# Reshaping a helical minibinder against a phage integrase SAM-like domain

An arginine stood out on one helix of the target site, its charged side chain set among an isoleucine, an alanine and a tyrosine. It belonged to a phage integrase SAM-like domain-containing protein from Clostridium tyrobutyricum, and the binder facing it was a two-helix miniprotein of 64 residues.

Target sequence: MRRERIELAKIKQDKTFQKGFEEFILYCRAKNLRETTIKHYKTIMRHVVYKFFKPSTKIRIITPKTIEQFILFLKTNTKENQTSINTAVITLRAILYYFMKLDYMENFKIHSLKVDKKVIETYTDAELQLLLKKPNIKNCTFLE

Starting binder: QDEEKREELRKEFRELMEMMEEWNKKDDEGEIEDYEELNEEYIEIRIDFNIFFQKLEEFIEENQ

In silico complex, binder last:
């Protein structure tokens, strides 16, 4: 009995990020989340999250410090802007909260980053106003 | 025409900004039960922003 509980706990502790993410995707499909949402999760995982978290990473080792290290890694070792980093944090948060519900890892809160509105957009509001002006724009040379 | 298209683009942009502001309020207030659903809303807004910026760039190129 005691050995059986230890073996079950060890199996949960050996769950890899990749296998946990595969479970999360099936969970999202069971909840009828949209395919565009599921594609987004897969895209962010492949192109951003897996730059830091190896697919073979054991879920059990993820802690609040791991999240801080992830954010710092993206800021210092990638070309991701603040909006993209915040998107990755928000995306990762849902996945990790799913892992916490299943007791694969320690429970803790994950907060989104505070991102300036200007960083969310490619163009500022002033730039958009200038670009969307009436047909006389060709006499305006500022943004040529 | 072009002016009508410009006004449509301005309206779409402001609607997307409003949706993002409402999302940020929800996220800042906390106490969310289903973060995967909150994230789905965020993802949809971000996708719509990307589509909008593609439309904007095409419009600018057509009216150089």
């Amino acid at each position: 009995m005691r050995r059986e509980r230890i073996e079950l706990a060890k199996i949960k502790q050996d769950k890899t990020f990749q296998k946990g993410f595969e479970e999360f995707i099936l969970y999202c499909r069971a909840k009828n989340l949209r395919e565009t949402t599921i594609k987004h999760y897969k895209t962010i995982m492949r192109h951003v999250v897996y730059k830091f978290f190896k697919p073979s990473t054991k879920i059990r080792i993820i802690t609040p410090k791991t999240i801080e290290q992830f954010i710092l890694f993206l800021k210092t070792n990638t070309k991701e802007n603040q909006t993209s980093i915040n998107t990755a944090v928000i995306t990762l948060r849902a996945i990790l909260y799913y892992f916490m519900k299943l007791d694969y890892m320690e429970n803790f809160k994950i907060h989104s980053l505070k991102v300036d509105k200007k960083v969310i957009e490619t163009y500022t509001d002033a730039e958009l106003q200038l670009l969307l002006k009436k047909p006389n724009i060709k006499n305006c040379t500022f943004l040529e | 025409q072009d002016e009508e298209k410009r006004e449509e683009l301005r309206k779409e942009f402001r609607e997307l900004m409003e949706m993002m502001e409402e999302w940020n309020k929800k996220d800042d207030e906390g106490e969310i039960e289903d973060y995967e659903e909150l994230n789905e809303e965020y993802i949809e807004i971000r996708i719509d922003f990307n589509i909008f910026f593609q439309k904007l760039e095409e419009f600018i190129e057509e009216n150089q």

Every structure here, and every gain, loss or tie, was computed rather than measured. Each design made the swaps in its heading on the incumbent, the best binder up to that point.

## Glutamate 3 to aspartate, arginine 46 to phenylalanine, glutamate 57 to leucine

The binder's Glu3 rested on target Lys134, Arg46 grazed target Thr83 and Thr87, and Glu57 had no regular partner. The swaps were predicted to be neutral for binding and were not kept. Phe46 settled against Thr83 while Asp3 lost the lysine, perhaps an even trade.

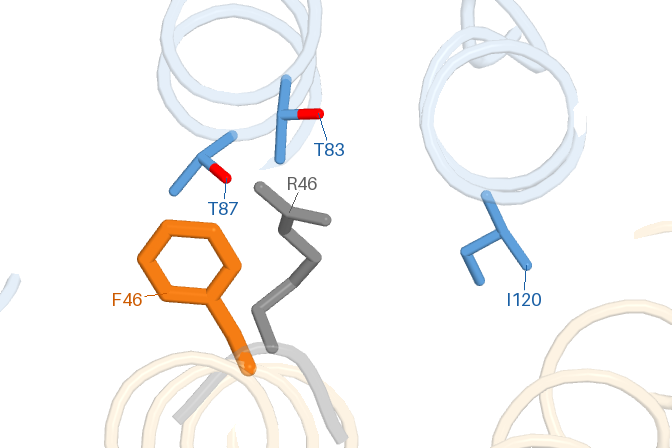
Arginine 46 (gray) to phenylalanine (orange), with target Thr83, Thr87 and Ile120 in blue. Dashes in these pictures mark polar contacts in a single prediction; the description keeps to bonds found in a majority of the models.

## Phenylalanine 53 to tryptophan

Phe53, on the binder's second helix, lay against target Tyr123. Tryptophan made this likely a better binder in the model, and it became the incumbent. Trp53 kept the same partner, so its broader ring may simply have covered the tyrosine more fully.

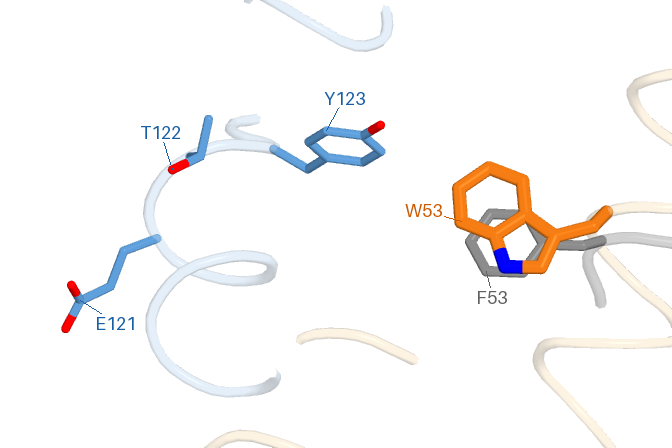
Phenylalanine 53 to tryptophan, beside target Glu121, Thr122 and Tyr123.

## Arginine 6 to methionine, phenylalanine 13 to tryptophan, aspartate 27 to serine, glutamate 44 to methionine

Binder Arg6 hydrogen-bonded to the backbone of target Leu132, and Phe13 touched target Leu128. Asp27 and Glu44 formed salt bridges with target Arg93 and Arg34, respectively. This design was predicted to grip more loosely than the incumbent. Trp13 gained a hydrogen bond to target Asp125, and Ser27 made one to Arg93, but losing both salt bridges and the backbone bond plausibly cost more.

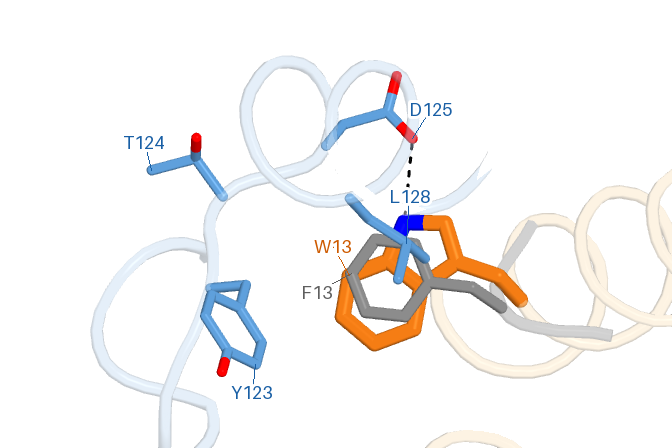
Phenylalanine 13 to tryptophan, near target Asp125 and Leu128.

## Aspartate 2 to glutamate, methionine 17 to leucine, glutamate 21 to tyrosine

None of these first-helix residues had a lasting target contact. The computed verdict was destabilizing for binding. Leu17 reached target Thr124 and Tyr21 reached target Lys117, but the binder shifted, possibly into a poorer overall fit.

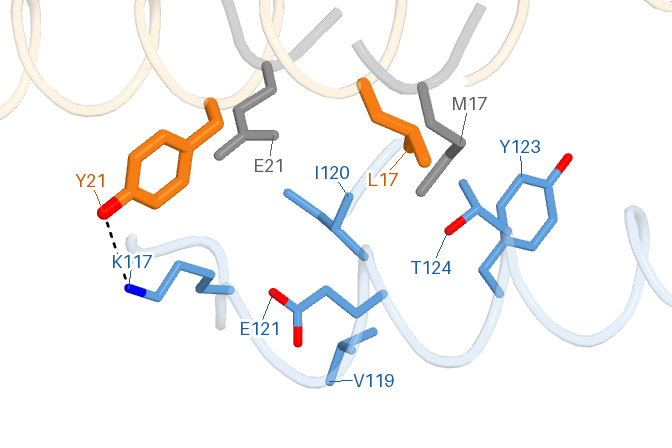
Methionine 17 to leucine and glutamate 21 to tyrosine, with target Lys117 and Thr124.

## Tyrosine 35 to valine, glutamate 40 to leucine, arginine 46 to histidine

Binder Tyr35 lay across target Arg93, Ala94 and Tyr97. Glu40 hydrogen-bonded to target Thr37 and the Arg34 backbone, while Arg46 brushed target Thr83 and Thr87. The prediction was a far poorer binder, with no reliable placement from which to read contacts. A short, branched valine and a leucine unable to make those hydrogen bonds were both suspects, though neither was tested alone.

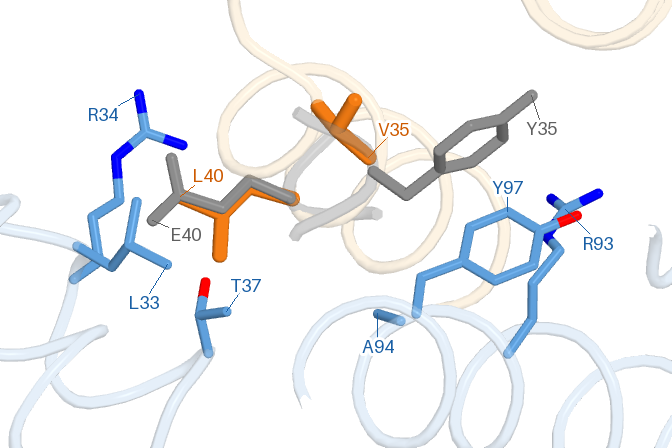
Glutamate 40 to leucine and tyrosine 35 to valine, overlaid on the earlier pose near target Arg34, Thr37 and Tyr97.

## Methionine 20 to lysine

Met20, on the binder's first helix, held nothing on the target consistently. With lysine there, the modelled grip loosened. Lys20 found no partner either. Elsewhere, binder Asn39 lost a hydrogen bond to the target Ile90 backbone, but the contacts offered no clear explanation.

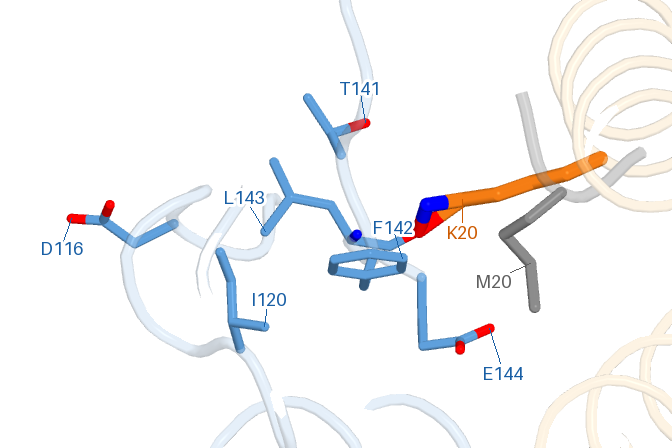
Methionine 20 to lysine, with target Asp116, Ile120 and Leu143.

## Glutamate 36 to tyrosine

Glu36, on the binder's second helix, nestled among target Phe24, Tyr27, Lys31 and Leu33, hydrogen-bonding to the tyrosine and pairing with the lysine. The swap was predicted to be strongly destabilizing for binding. Tyr36 touched target Phe24, Tyr27, Ala94 and Tyr98 but made neither polar link. The binder moved, and its Glu37 also lost Lys31. A bulky neutral ring apparently could not stand in for the acid.

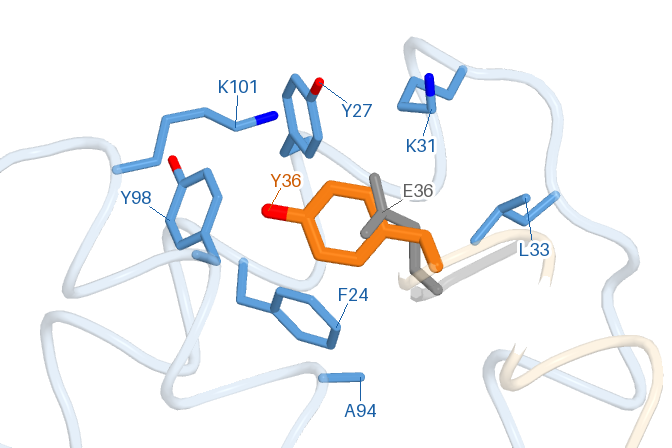
Glutamate 36 to tyrosine, among target Phe24, Tyr27, Lys31 and Tyr98.

## Glutamate 36 to aspartate

This swap shortened the same binder acid, the partner of target Tyr27 and Lys31, by one carbon. The model made it likely a poorer binder. Asp36 kept both polar links and added a salt bridge to target Lys101, yet lost its packing against target Phe24, Lys31 and Leu33. Reach seemed to matter as well as charge.

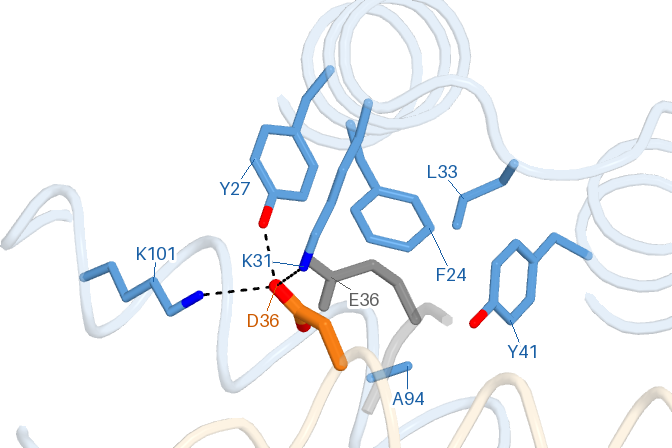
Glutamate 36 to aspartate, with target Tyr27, Lys31 and Lys101.

## Tryptophan 23 to isoleucine, aspartate 28 to leucine, tyrosine 35 to phenylalanine

Binder Trp23 leaned on target Ile90, Asp28 paired with target Lys114, and Tyr35 covered target Arg93, Ala94 and Tyr97. The predicted grip was far looser, and the design could not be placed with confidence. Removing a large ring and a salt bridge together may have been responsible, but the swaps could not be separated.

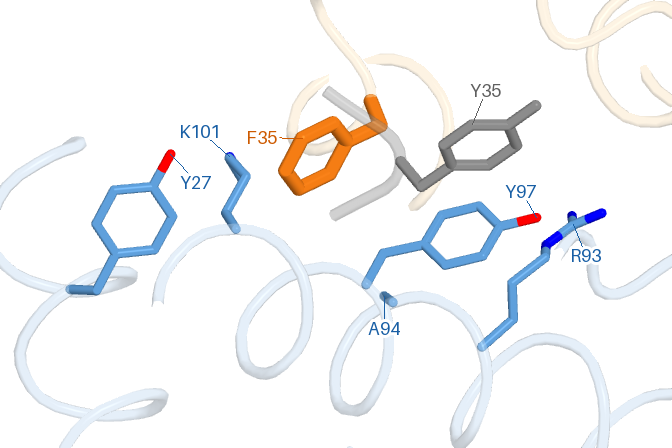
Tyrosine 35 to phenylalanine, overlaid on the earlier pose beside target Arg93, Ala94 and Tyr97.

## Glutamine 1 to serine, glutamate 36 to aspartate, asparagine 39 to aspartate

The binder's Gln1 was free of the target, Glu36 held target Tyr27 and Lys31, and Asn39 hydrogen-bonded to target Tyr41 and the Ile90 backbone. Together the swaps were computed to destabilize binding. In a shifted pose, Asp39 paired with target Arg93 but no longer bonded to Tyr41, and Asp36 again lost packing. Since the shorter acid had fared poorly alone, Asp39's share remained unclear.

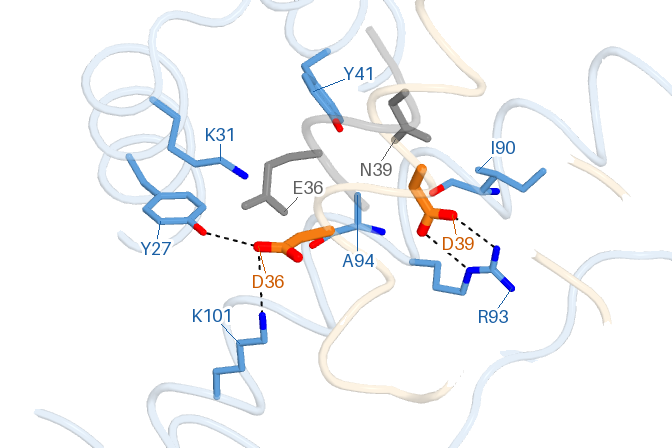
Glutamate 36 to aspartate and asparagine 39 to aspartate, with target Lys31, Tyr41 and Arg93.

## Arginine 10 to isoleucine

Arg10, on the binder's first helix, rested against target Leu132. The design was predicted to be on par with the incumbent, which stayed. Ile10 touched the same leucine, suggesting that a hydrocarbon surface was enough here.

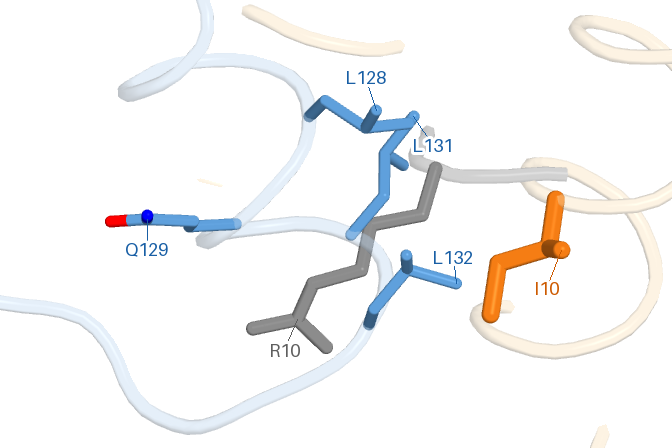
Arginine 10 to isoleucine, near target Leu128, Leu131 and Leu132.

## Phenylalanine 13 to valine, methionine 20 to phenylalanine, aspartate 34 to tryptophan

Binder Phe13 met target Leu128, Met20 was unengaged, and Asp34 formed a salt bridge with target Lys31. The resulting design was expected to hold on more loosely. Val13 kept Leu128 and Phe20 found nothing, while Trp34 reached target Met100, Asn107, Phe108 and Lys109. The binder shifted, its Trp23 leaving target Ile90 and its Tyr35 leaving target Arg93 and Ala94, so the new patch may have come at the old one's expense.

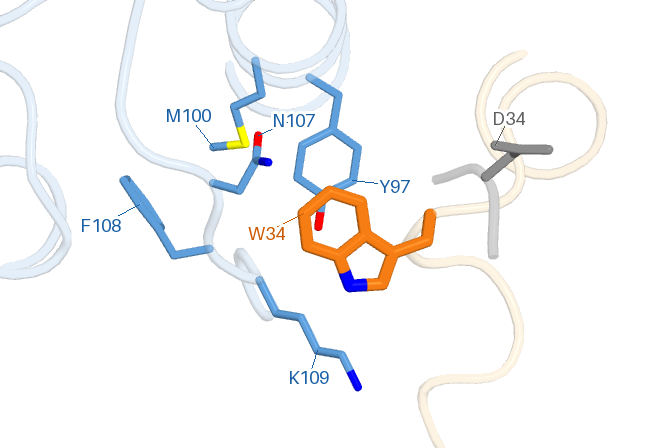
Aspartate 34 to tryptophan, with the old binder overlaid on the new pose near target Met100, Phe108 and Lys109.

## Arginine 6, phenylalanine 13 and methionine 20 to isoleucine, phenylalanine 52 to tyrosine

Binder Arg6 held target Leu132, Phe13 touched target Leu128, Phe52 skimmed that same leucine, and Met20 had no partner. The predicted effect on binding was destabilizing. Ile6 and Tyr52 made no lasting contact, Ile13 moved to target Tyr123, and Ile20 scarcely reached target Asp116. Releasing the leucines may explain the accompanying shift in pose.

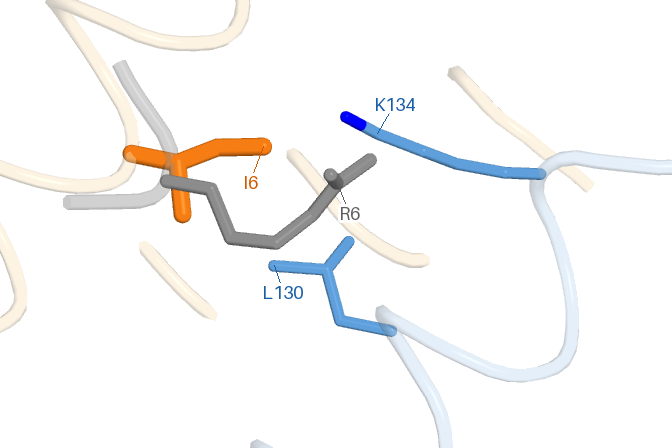
Arginine 6 to isoleucine, with the old binder overlaid on the new pose near target Leu130 and Lys134.

## Arginine 14 to tyrosine, asparagine 24 to tyrosine, glutamate 57 to arginine

Binder Arg14 and Glu57 lacked steady partners, and Asn24 only grazed target Asp116. This was modelled as a better binder, and all three swaps joined Trp53 in the incumbent. In an adjusted pose, Tyr24 hydrogen-bonded to target Asn86 and lay against target Val115, Arg57 paired with target Glu127, and Tyr14 brushed target Leu132. Engaging nearly idle positions probably helped, though no single swap could take the credit.

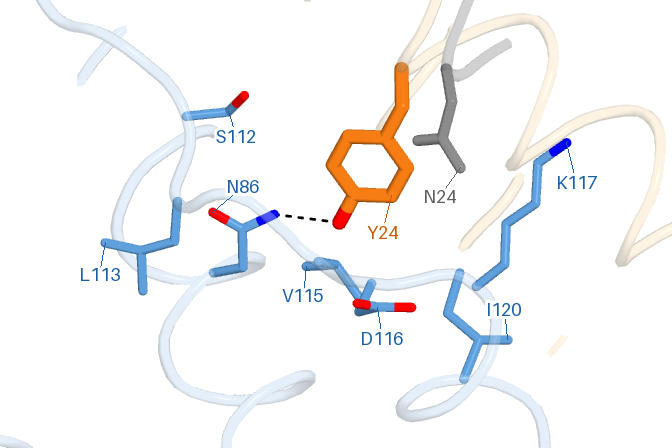
Asparagine 24 to tyrosine, with target Asn86, Val115 and Asp116.

## Leucine 38 to tyrosine, asparagine 39 to lysine, tyrosine 42 to histidine, isoleucine 60 to lysine

Binder Asn39 now sat against target Ile90 and Ala94 and bonded to target Arg93, which Leu38 just reached. Tyr42 engaged target Thr87 and Ile90, and Ile60 touched target Glu127. The computed grip was far weaker, and no trustworthy pose emerged. A lysine crowded beside Arg93 and a smaller ring at position 42 were plausible causes.

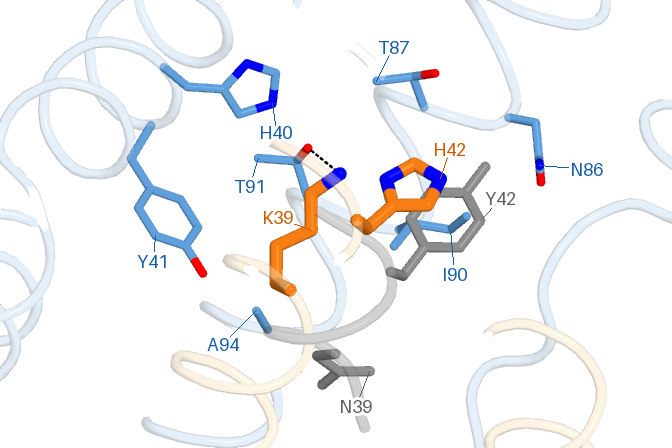
Asparagine 39 to lysine and tyrosine 42 to histidine, with target Thr87, Ile90 and Ala94.

## Isoleucine 32 to glutamine, tyrosine 35 to methionine, glutamate 40 to histidine, arginine 46 to glutamate

Binder Ile32 had no regular contact, Tyr35 rested on target Arg93 and Tyr97, Glu40 met target Lys31 and Leu33, and Arg46 still skimmed target Thr83 and Thr87. The swaps were predicted to stabilize binding and were all kept. His40 tucked against target Phe24, Leu33 and Tyr41, hydrogen-bonding to the last. Glu46 bonded to Thr87 and the target's own His40, while Met35 retained Tyr97 and Gln32 grazed it. The added packing and hydrogen bonds may together have outweighed the lost salt bridges.

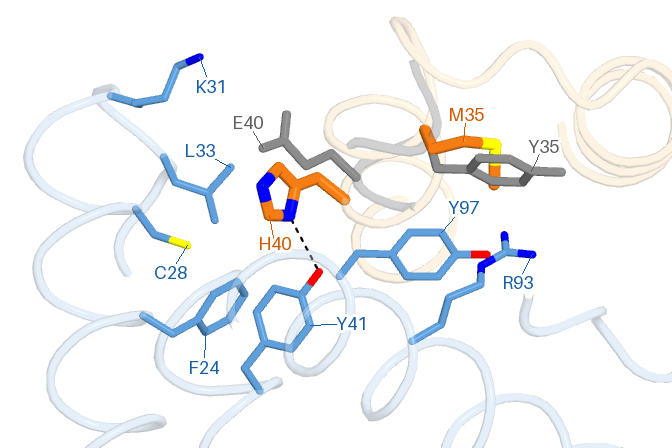
Glutamate 40 to histidine and tyrosine 35 to methionine, with target Phe24, Leu33, Tyr41 and Tyr97.

## What this target wanted from a binder

That last design was the best overall, predicted to bind far better than the start, although its modelled interface was only moderately certain. It carried Tyr14, Tyr24, Gln32, Met35, His40, Glu46, Trp53 and Arg57.

Final binder: QDEEKREELRKEFYELMEMMEEWYKKDDEGEQEDMEELNHEYIEIEIDFNIFWQKLREFIEENQ

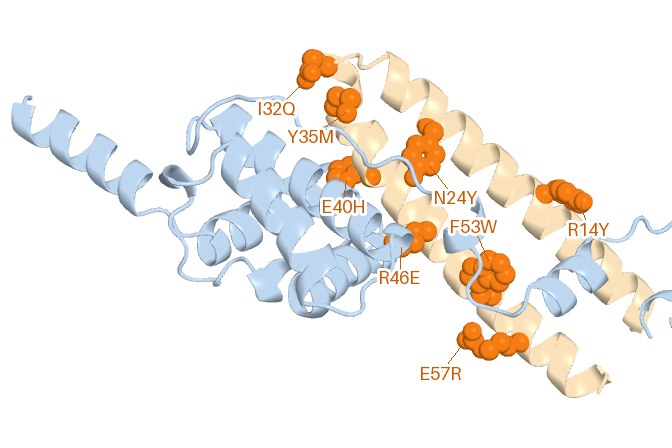
The final complex, with the target pale blue, the binder pale orange and the changed side chains as orange spheres.

The clearest preferences came from single swaps. The predictions favored glutamate at binder position 36, long and negatively charged beside target Tyr27 and Lys31, and tryptophan at 53, a broad ring against target Tyr123. Position 10 accepted arginine or isoleucine.

Grouped swaps and the final model gave softer guidance. At the centre, the predictions favored binder Trp23, Tyr42 and a compact, neutral Asn39 around target Ile90, with acids at 27 and 28 facing target Arg93 and Lys114. They also favored hydrogen-bonding rings at 24 and 40, an acid at 46, and a side chain at 35 long enough to reach target Tyr97. Binder Arg6, Leu9, Phe13 and Leu56 covered the patch formed by target Leu128, Leu131 and Leu132. Arg57's salt bridge did not persist in the final model.

The predictions argued against tyrosine or aspartate at binder position 36 and lysine at 20, and, less directly, against a charge at 39 or replacing Phe13. New contacts alone were no guarantee, since several designs gained them and still lost predicted affinity.